A lone valine sits between a pair of prolines and the glycines that end the target, the molybdopterin synthase sulfur carrier subunit from Chloroflexota. The site takes in this tail and the neighbouring strands and loops, and the binder is an 81-residue minibinder with two main helices. All structures and binding outcomes here come from a prediction model, not from measurement.

Target: MLVKVKLFATLRKYLPGATLGTAVDFEVQEGSSLLDLFALLNIPAEEVKLTYVNGIYCDPETILNNADEVGIFPPVGGG

Starting binder: QNFSFKSLSRREFREFQMRQFAEGMGIMIQESINRLRRIRDLLEPGPEPDPEPLIEILRIIEEMEETFVDMVNFFKEIMNR

Co-folded model of the target and the binder:
């Protein structure tokens, strides 16, 4: 299934081809969580402070669905 | 919808979204308070002049600015849907 991923602030380094403010489509297995997505993106979980799915603040155990829009933020002021 | 409660009205869902965004903003504001305290601690005089605290302070300020600008733009995008 495909999810749309936006990385913000210092997390943009984990998706170097991404244009600022644009989402990148990323293929994941059905039943994947946000934690699974972080691992696939090579993002250490401790570098993630907030995740939004379809505009809703979600915890890392949240299960993703096809075409979900995921925004990922680091801690403010660096991690 | 991929992440919604089955029985919520359209108005109730939008209110839920706004509450979820406000919760995230509250967390980020608290993080900013913590980073400002860190900056204050880094400005305390040490036994010798040291440029490393200044370098860290500049990094913290830049990252805070970038993160808040991104959050503002993200919120504007959501509200325009």
């Amino acid at each position: 299934m495909l999810v749309k991923v936006k990385l913000f602030a210092t997390l943009r380094k984990y998706l170097p081809g991404a244009t600022l403010g644009t989402a990148v489509d990323f293929e994941v297995q059905e039943g994947s969580s946000l934690l699974d997505l972080f691992a696939l993106l090579n993002i250490p979980a401790e570098e993630v402070k907030l995740t939004y799915v379809n505009g809703i603040y979600c915890d890392p155990e949240t299960i993703l669905n096809n075409a979900d829009e995921v925004g990922i933020f680091p801690p403010v002021g660096g991690g | 919808q991929n992440f919604s409660f089955k029985s919520l009205s359209r108005r109730e869902f939008r209110e839920f979204q706004m509450r979820q965004f406000a919760e995230g903003m509250g967390i980020m504001i608290q993080e900013s308070i913590n980073r400002l305290r860190r900056i204050r601690d880094l400005l305390e005089p040490g036994p010798e002049p040291d440029p490393e605290p200044l370098i860290e302070i500049l990094r913290i300020i830049e990252e805070m600015e970038e993160t808040f600008v991104d959050m503002v733009n993200f919120f504007k995008e959501i509200m325009n849907r």

## Mutant 1: R35K, D70E, F74Y

Together, R35K, D70E and F74Y are predicted to outperform the starting design, and all are carried forward. In helix 1, K35 adds packing on target V76 and a hydrogen bond to the G78 backbone. In helix 2, the longer E70 keeps the aspartate's contacts with target F8, A9 and R12 and also reaches L20. Y74 stays on target F8 and F73, trading Y52 for K6 and G71. No substitution can be credited alone.

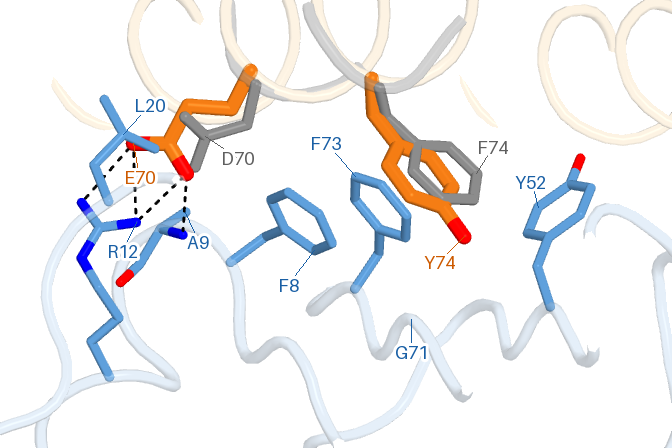
F74Y and D70E near target F8, A9, R12 and F73, with old side chains gray, new ones orange and target residues blue. The close-ups each come from a single predicted structure, whose polar contacts are dashed; some don't hold up in repeat predictions, and the text doesn't count them.

## Mutant 2: E70M

E70M has this predicted consequence for complex formation: a large loss against the best design so far. The mutant has no reliable pose and is dropped. Methionine is greasy and uncharged, so it probably cannot replace the glutamate's salt bridge to target R12 or its hydrogen bond to the A9 backbone.

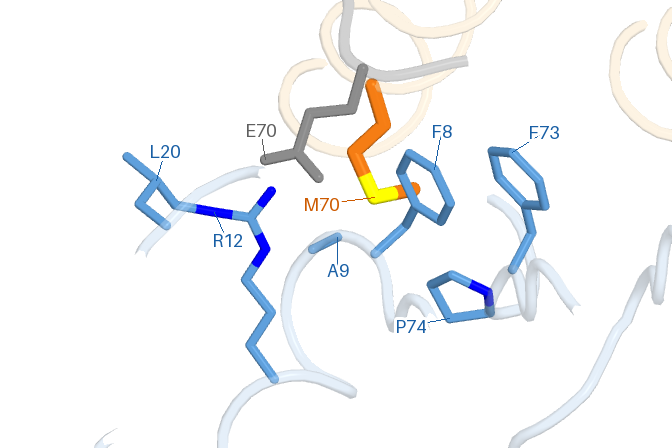
E70M beside target F8, A9, R12 and L20.

## Mutant 3: Y74L

The Y74L mutant's affinity is estimated to be far below that of the best design so far. The model cannot place it with confidence, so tyrosine stays. Both phenylalanine and tyrosine lie against target F8 and F73, suggesting that this patch needs a broad aromatic ring that leucine cannot supply.

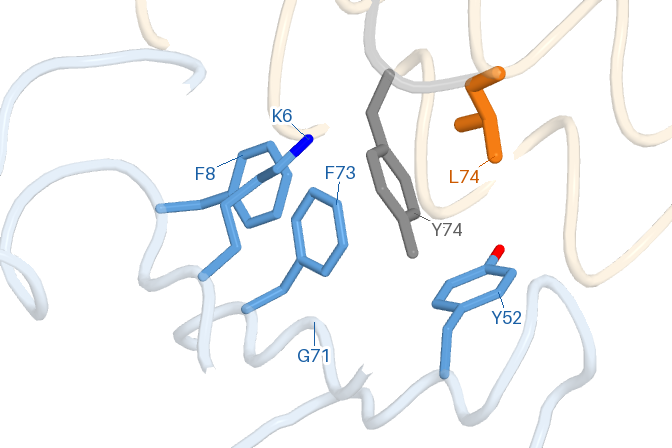
Y74L among target K6, F8, Y52 and F73.

## Mutant 4: I60T, E63S

If I60T and E63S are tested together, they are expected to come out ahead of the best design so far. Both helix 2 substitutions are kept. E63 packed on target T10 and G77 and bonded to the G78 backbone; S63 packs on V76 and bonds to the G77 backbone. T60, like the isoleucine, only grazes the tail. Binder K35 moves from target G77 to a hydrogen bond with the V76 backbone, while binder M28 leaves V76. A small hydroxyl may suit the tail's exposed backbone, though neither substitution is isolated.

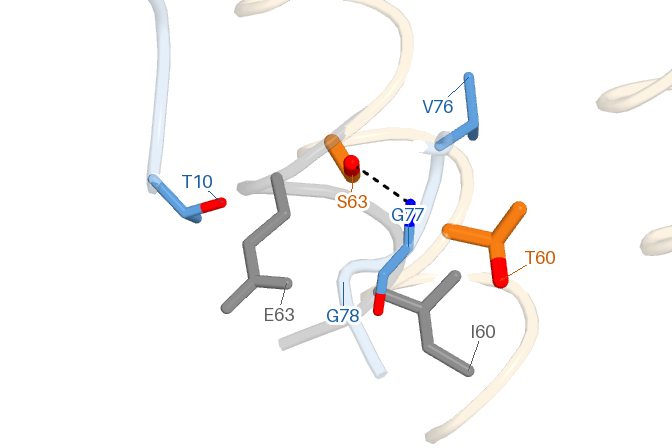
E63S and I60T beside target T10, V76, G77 and G78.

## Mutant 5: F5T, F16Y, E31S

Given F5T, F16Y and E31S, the model would expect essentially unaltered binding, and none is adopted here. Loop residue 5 loses target I56, while Y16 in helix 1 still packs on it. E31 packed on target K49 and P75 and bonded to the V76 backbone; S31 merely brushes K49. Binder M28 and S32 gain packing on V76, which may compensate.

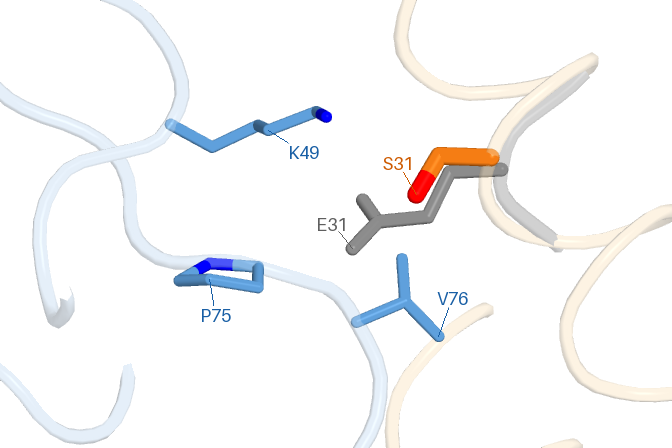
E31S near target K49, P75 and V76.

## Mutant 6: Q1E, S63A, E70K

Q1E, S63A and E70K are predicted to underperform the best design so far by a wide margin, and are discarded with no dependable pose. Binder Q1 had no lasting contact. Alanine removes the hydroxyl beside target G77, and lysine brings a positive charge toward target R12. The charge reversal is a likely cause, but it is not tested alone.

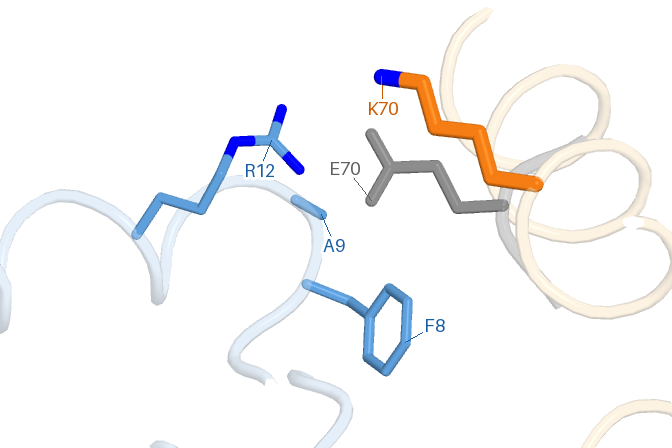
E70K near target F8, A9 and R12, with the mutant overlaid on the earlier pose.

## Mutant 7: Q1N, M79Q

For Q1N with M79Q, the computed effect on complex formation is no real difference, and neither is kept. Neither the N-terminal residue nor position 79 in helix 2 holds the target, before or after. Elsewhere, binder I78 gains target G55 and binder E31 loses its bond to the V76 backbone.

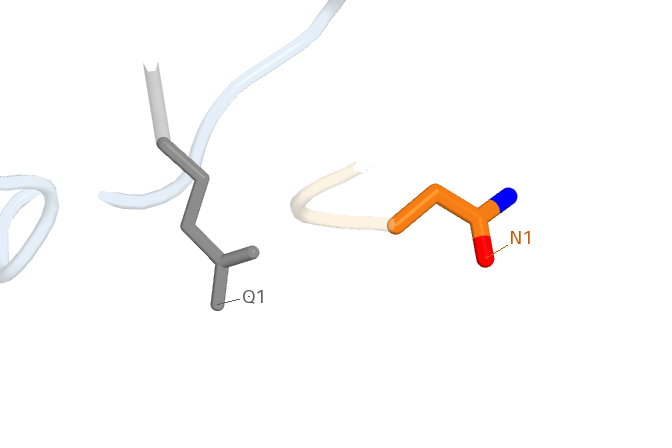
Q1N, with the old binder overlaid on the new pose and no target residue close enough to draw.

## Mutant 8: I55A, E77D

With I55A and E77D, affinity is estimated to be lower than that of the best design so far, so both helix 2 substitutions are dropped. Position 55 has no stable target contact either way, and D77 retains the salt bridge to target K6. The contacts do not explain the loss; alanine might weaken the binder's own packing.

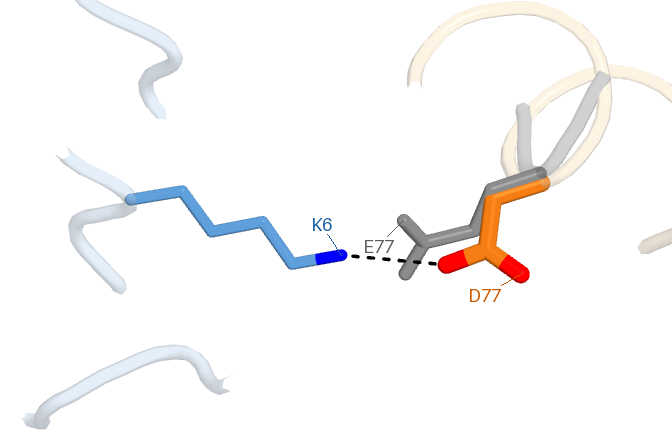
E77D beside target K6.

## Mutant 9: T67V

Tested alone, T67V should come out ahead of the best design so far, according to the model, and it is carried forward. In helix 2, threonine only skims target A9 and F73; valine does the same and also skims P74. Binder I78 gains packing on target G55. These contact changes are small, but replacing a hydroxyl with a methyl plausibly suits such nonpolar neighbours.

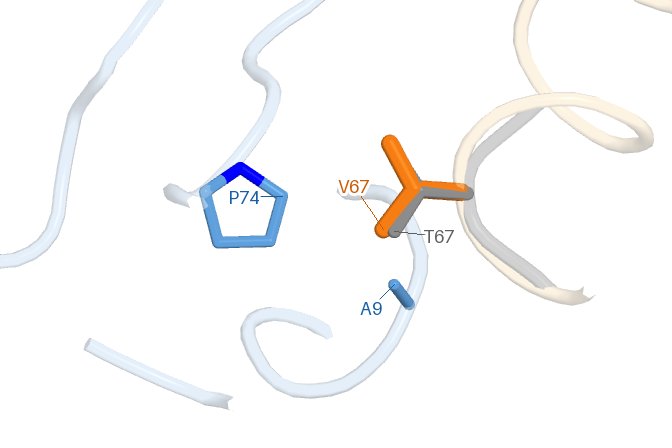
T67V near target A9 and P74.

## Mutant 10: F3T

Given F3T, the model expects binding to stay about the same, and phenylalanine remains. This position in the binder's N-terminal loop makes no consistent target contact with either side chain.

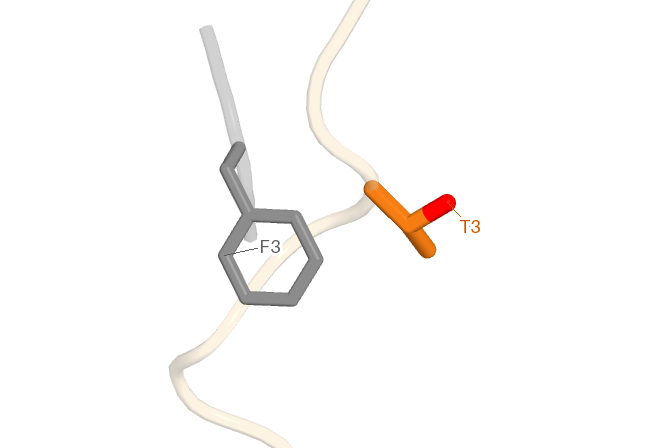
F3T, with the old binder overlaid on the new pose and no target residue within drawing range.

## Mutant 11: E70F

E70F is predicted to fall far short of the best design so far, and is set aside without a credible pose. A ring might seem a good partner for target F8, but like methionine it offers no carboxylate for R12 or the A9 backbone.

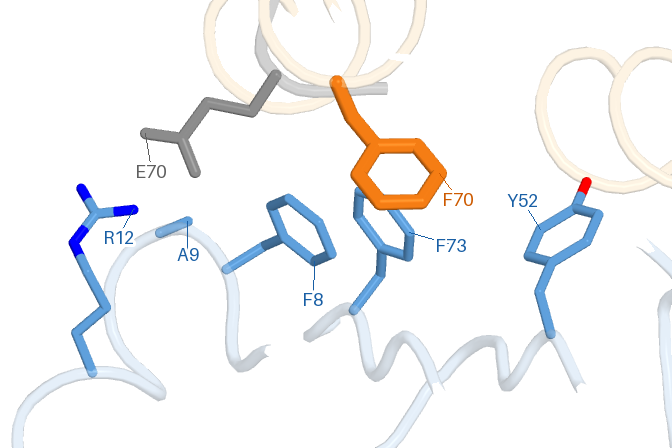
E70F near target F8, A9, R12 and F73, with the mutant overlaid on the earlier pose.

## Mutant 12: F5T

F5T on its own has a predicted consequence for complex formation of little or no difference, and it is not kept. Both side chains only graze target I56, so the loop's ring appears dispensable. Binder Q20 picks up packing on target Y57.

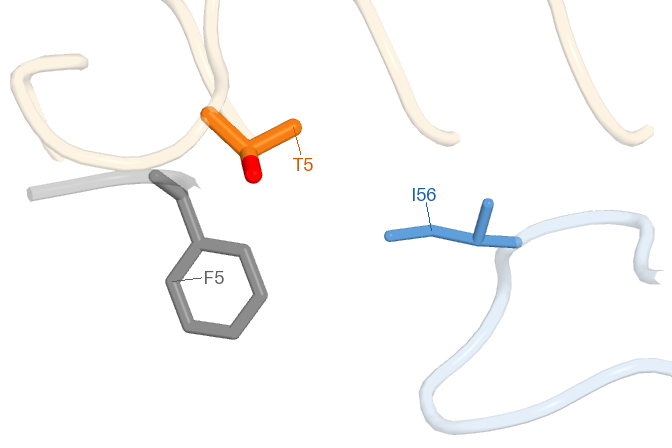
F5T beside target I56.

## Mutant 13: N2L, G24N, E70L

The affinity of the N2L, G24N, E70L mutant is estimated to be much lower than that of the best design so far. No convincing pose emerges, and it is dropped. Binder N2 had no regular contact, but G24 in helix 1 made a backbone hydrogen bond to target Y52, an approach that a side chain could obstruct. Leucine also removes the acid facing target R12, which may be enough by itself.

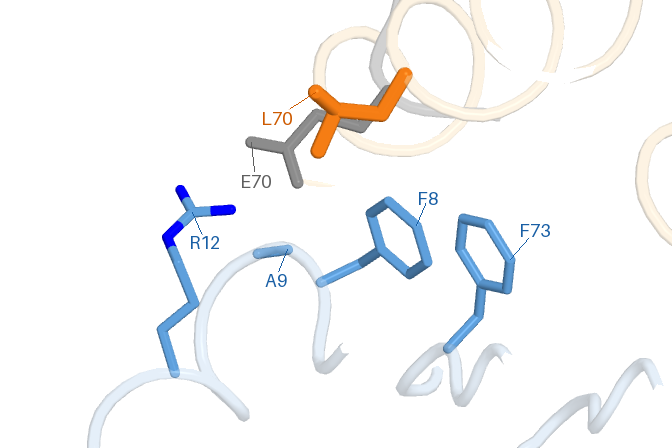
E70L near target F8, A9 and R12, with the mutant overlaid on the earlier pose.

## Mutant 14: Q17I, G24R, S63V

If Q17I, G24R and S63V are tested, they are expected to finish far behind the best design so far. The model finds no secure pose, and none is retained. Isoleucine and valine cannot make the side-chain hydrogen bonds of Q17 and S63 to the backbones of target N54 and G77. Arginine adds bulk where glycine lay close to target Y52. Any of these could be responsible.

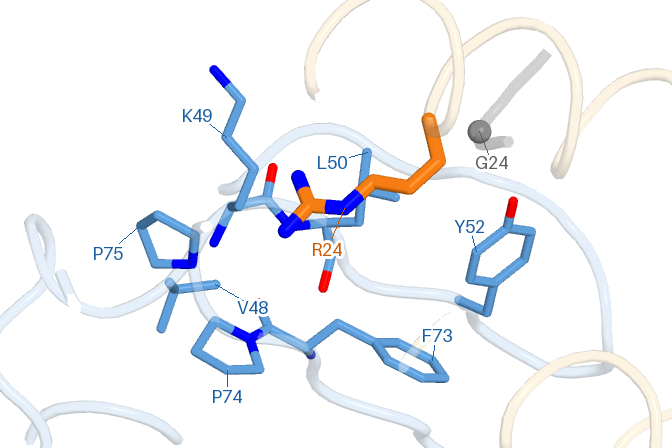
G24R near target K49, L50, Y52 and F73, with the mutant overlaid on the earlier pose.

## Mutant 15: E31S, M64I, E66Q

Given E31S, M64I and E66Q, the model would expect improved binding, and all are carried forward. S31 again gives up the glutamate's hold on target K49, P75 and V76. In helix 2, I64 packs on V76 as methionine did, and Q66 stays on target A9 but loses the salt bridge to R12. Binder E70 gains packing on A9, while I78 leaves target G55. The contacts offer no clear explanation for the gain.

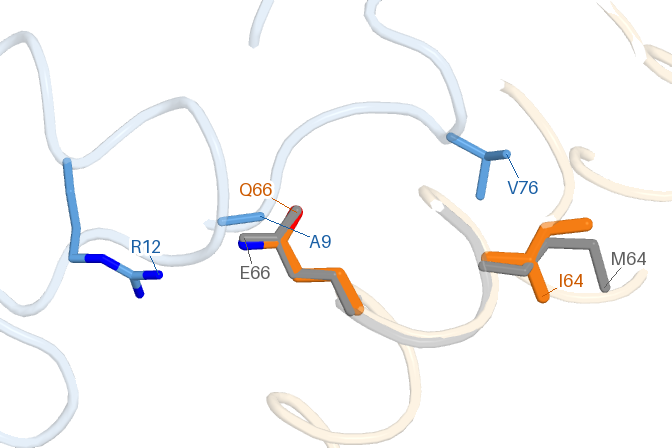
E66Q and M64I near target A9, R12 and V76.

## Mutant 16: V72I

V72I is predicted to roughly match the best design so far, so valine stays. Neither side chain at this helix 2 position engages the target, and binder E70 loses its packing on target A9 at no evident cost.

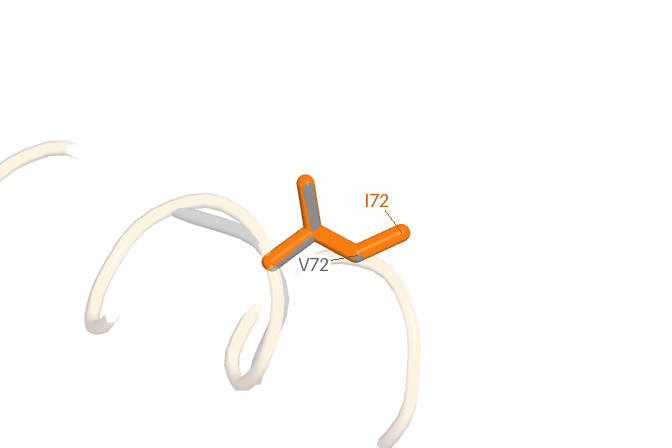
V72I, with no target residue near enough to draw.

## Mutant 17: N73L, R81Q

For N73L with R81Q, the computed result for complex formation is a large loss, and both are discarded. Position 73 in helix 2 stays off the target. The binder's terminal R81 formed a salt bridge with target E69, despite the like charge of target K6 nearby; Q81 has no lasting contact. Binder E23 also loses target Y57, and M28 and S63 lose V76. The salt bridge may anchor this end, though N73L could contribute to the loss.

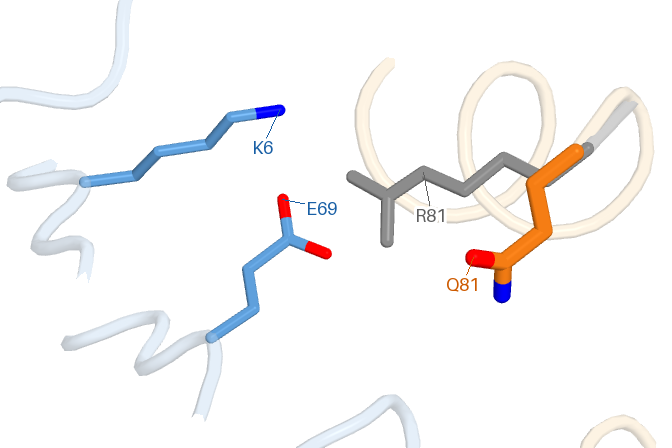
R81Q near target K6 and E69.

## Mutant 18: F3V, F75Y, R81Q

With F3V, F75Y and R81Q, estimated affinity is far lower than that of the best design so far, and the mutant is dropped with no trustworthy pose. Binder F3 and F75 had no steady hold on the target. Losing the bridge to target E69 is again a plausible cause, although F75Y might disturb the binder's fold.

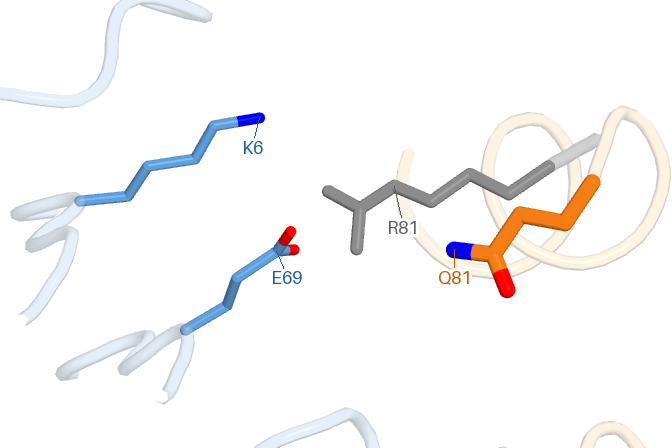
R81Q near target K6 and E69, with the mutant overlaid on the earlier pose.

## What the target wants

Mutant 15 is the best design overall, predicted to bind far better than the start and with a confidently modelled interface. It carries E31S, R35K, I60T, E63S, M64I, E66Q, T67V, D70E and F74Y.

Final binder: QNFSFKSLSRREFREFQMRQFAEGMGIMIQSSINKLRRIRDLLEPGPEPDPEPLIEILRTIESIEQVFVEMVNYFKEIMNR

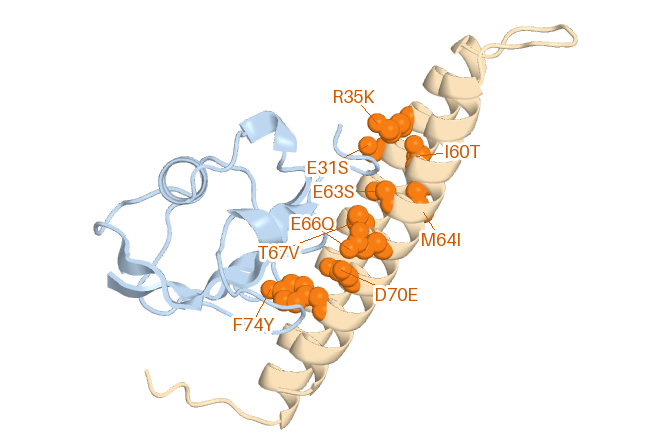
The whole final complex, with the target pale blue, the binder pale orange and side chains that differ from the start as orange spheres.

The predictions favor an acid at binder position 70, facing target R12 and the A9 backbone, and an aromatic ring at 74, against target F8 and F73. They favor valine over threonine at 67. The best design holds the target's tail with M28, K35, S63 and I64, and covers target L50, Y52, I56 and Y57 with helix 1 and M71. On evidence from combined substitutions only, the predictions also favor keeping binder Q17, G24, a small polar residue at 63, E77 opposite target K6 and R81 opposite target E69.

Binder positions 1, 3, 5, 72 and 79 tolerate the substitutions tried in mutants with unchanged predicted binding, and the acids at 31 and 66 appear dispensable. The predictions argue most clearly against a nonpolar or positive side chain at 70 and against leucine at 74.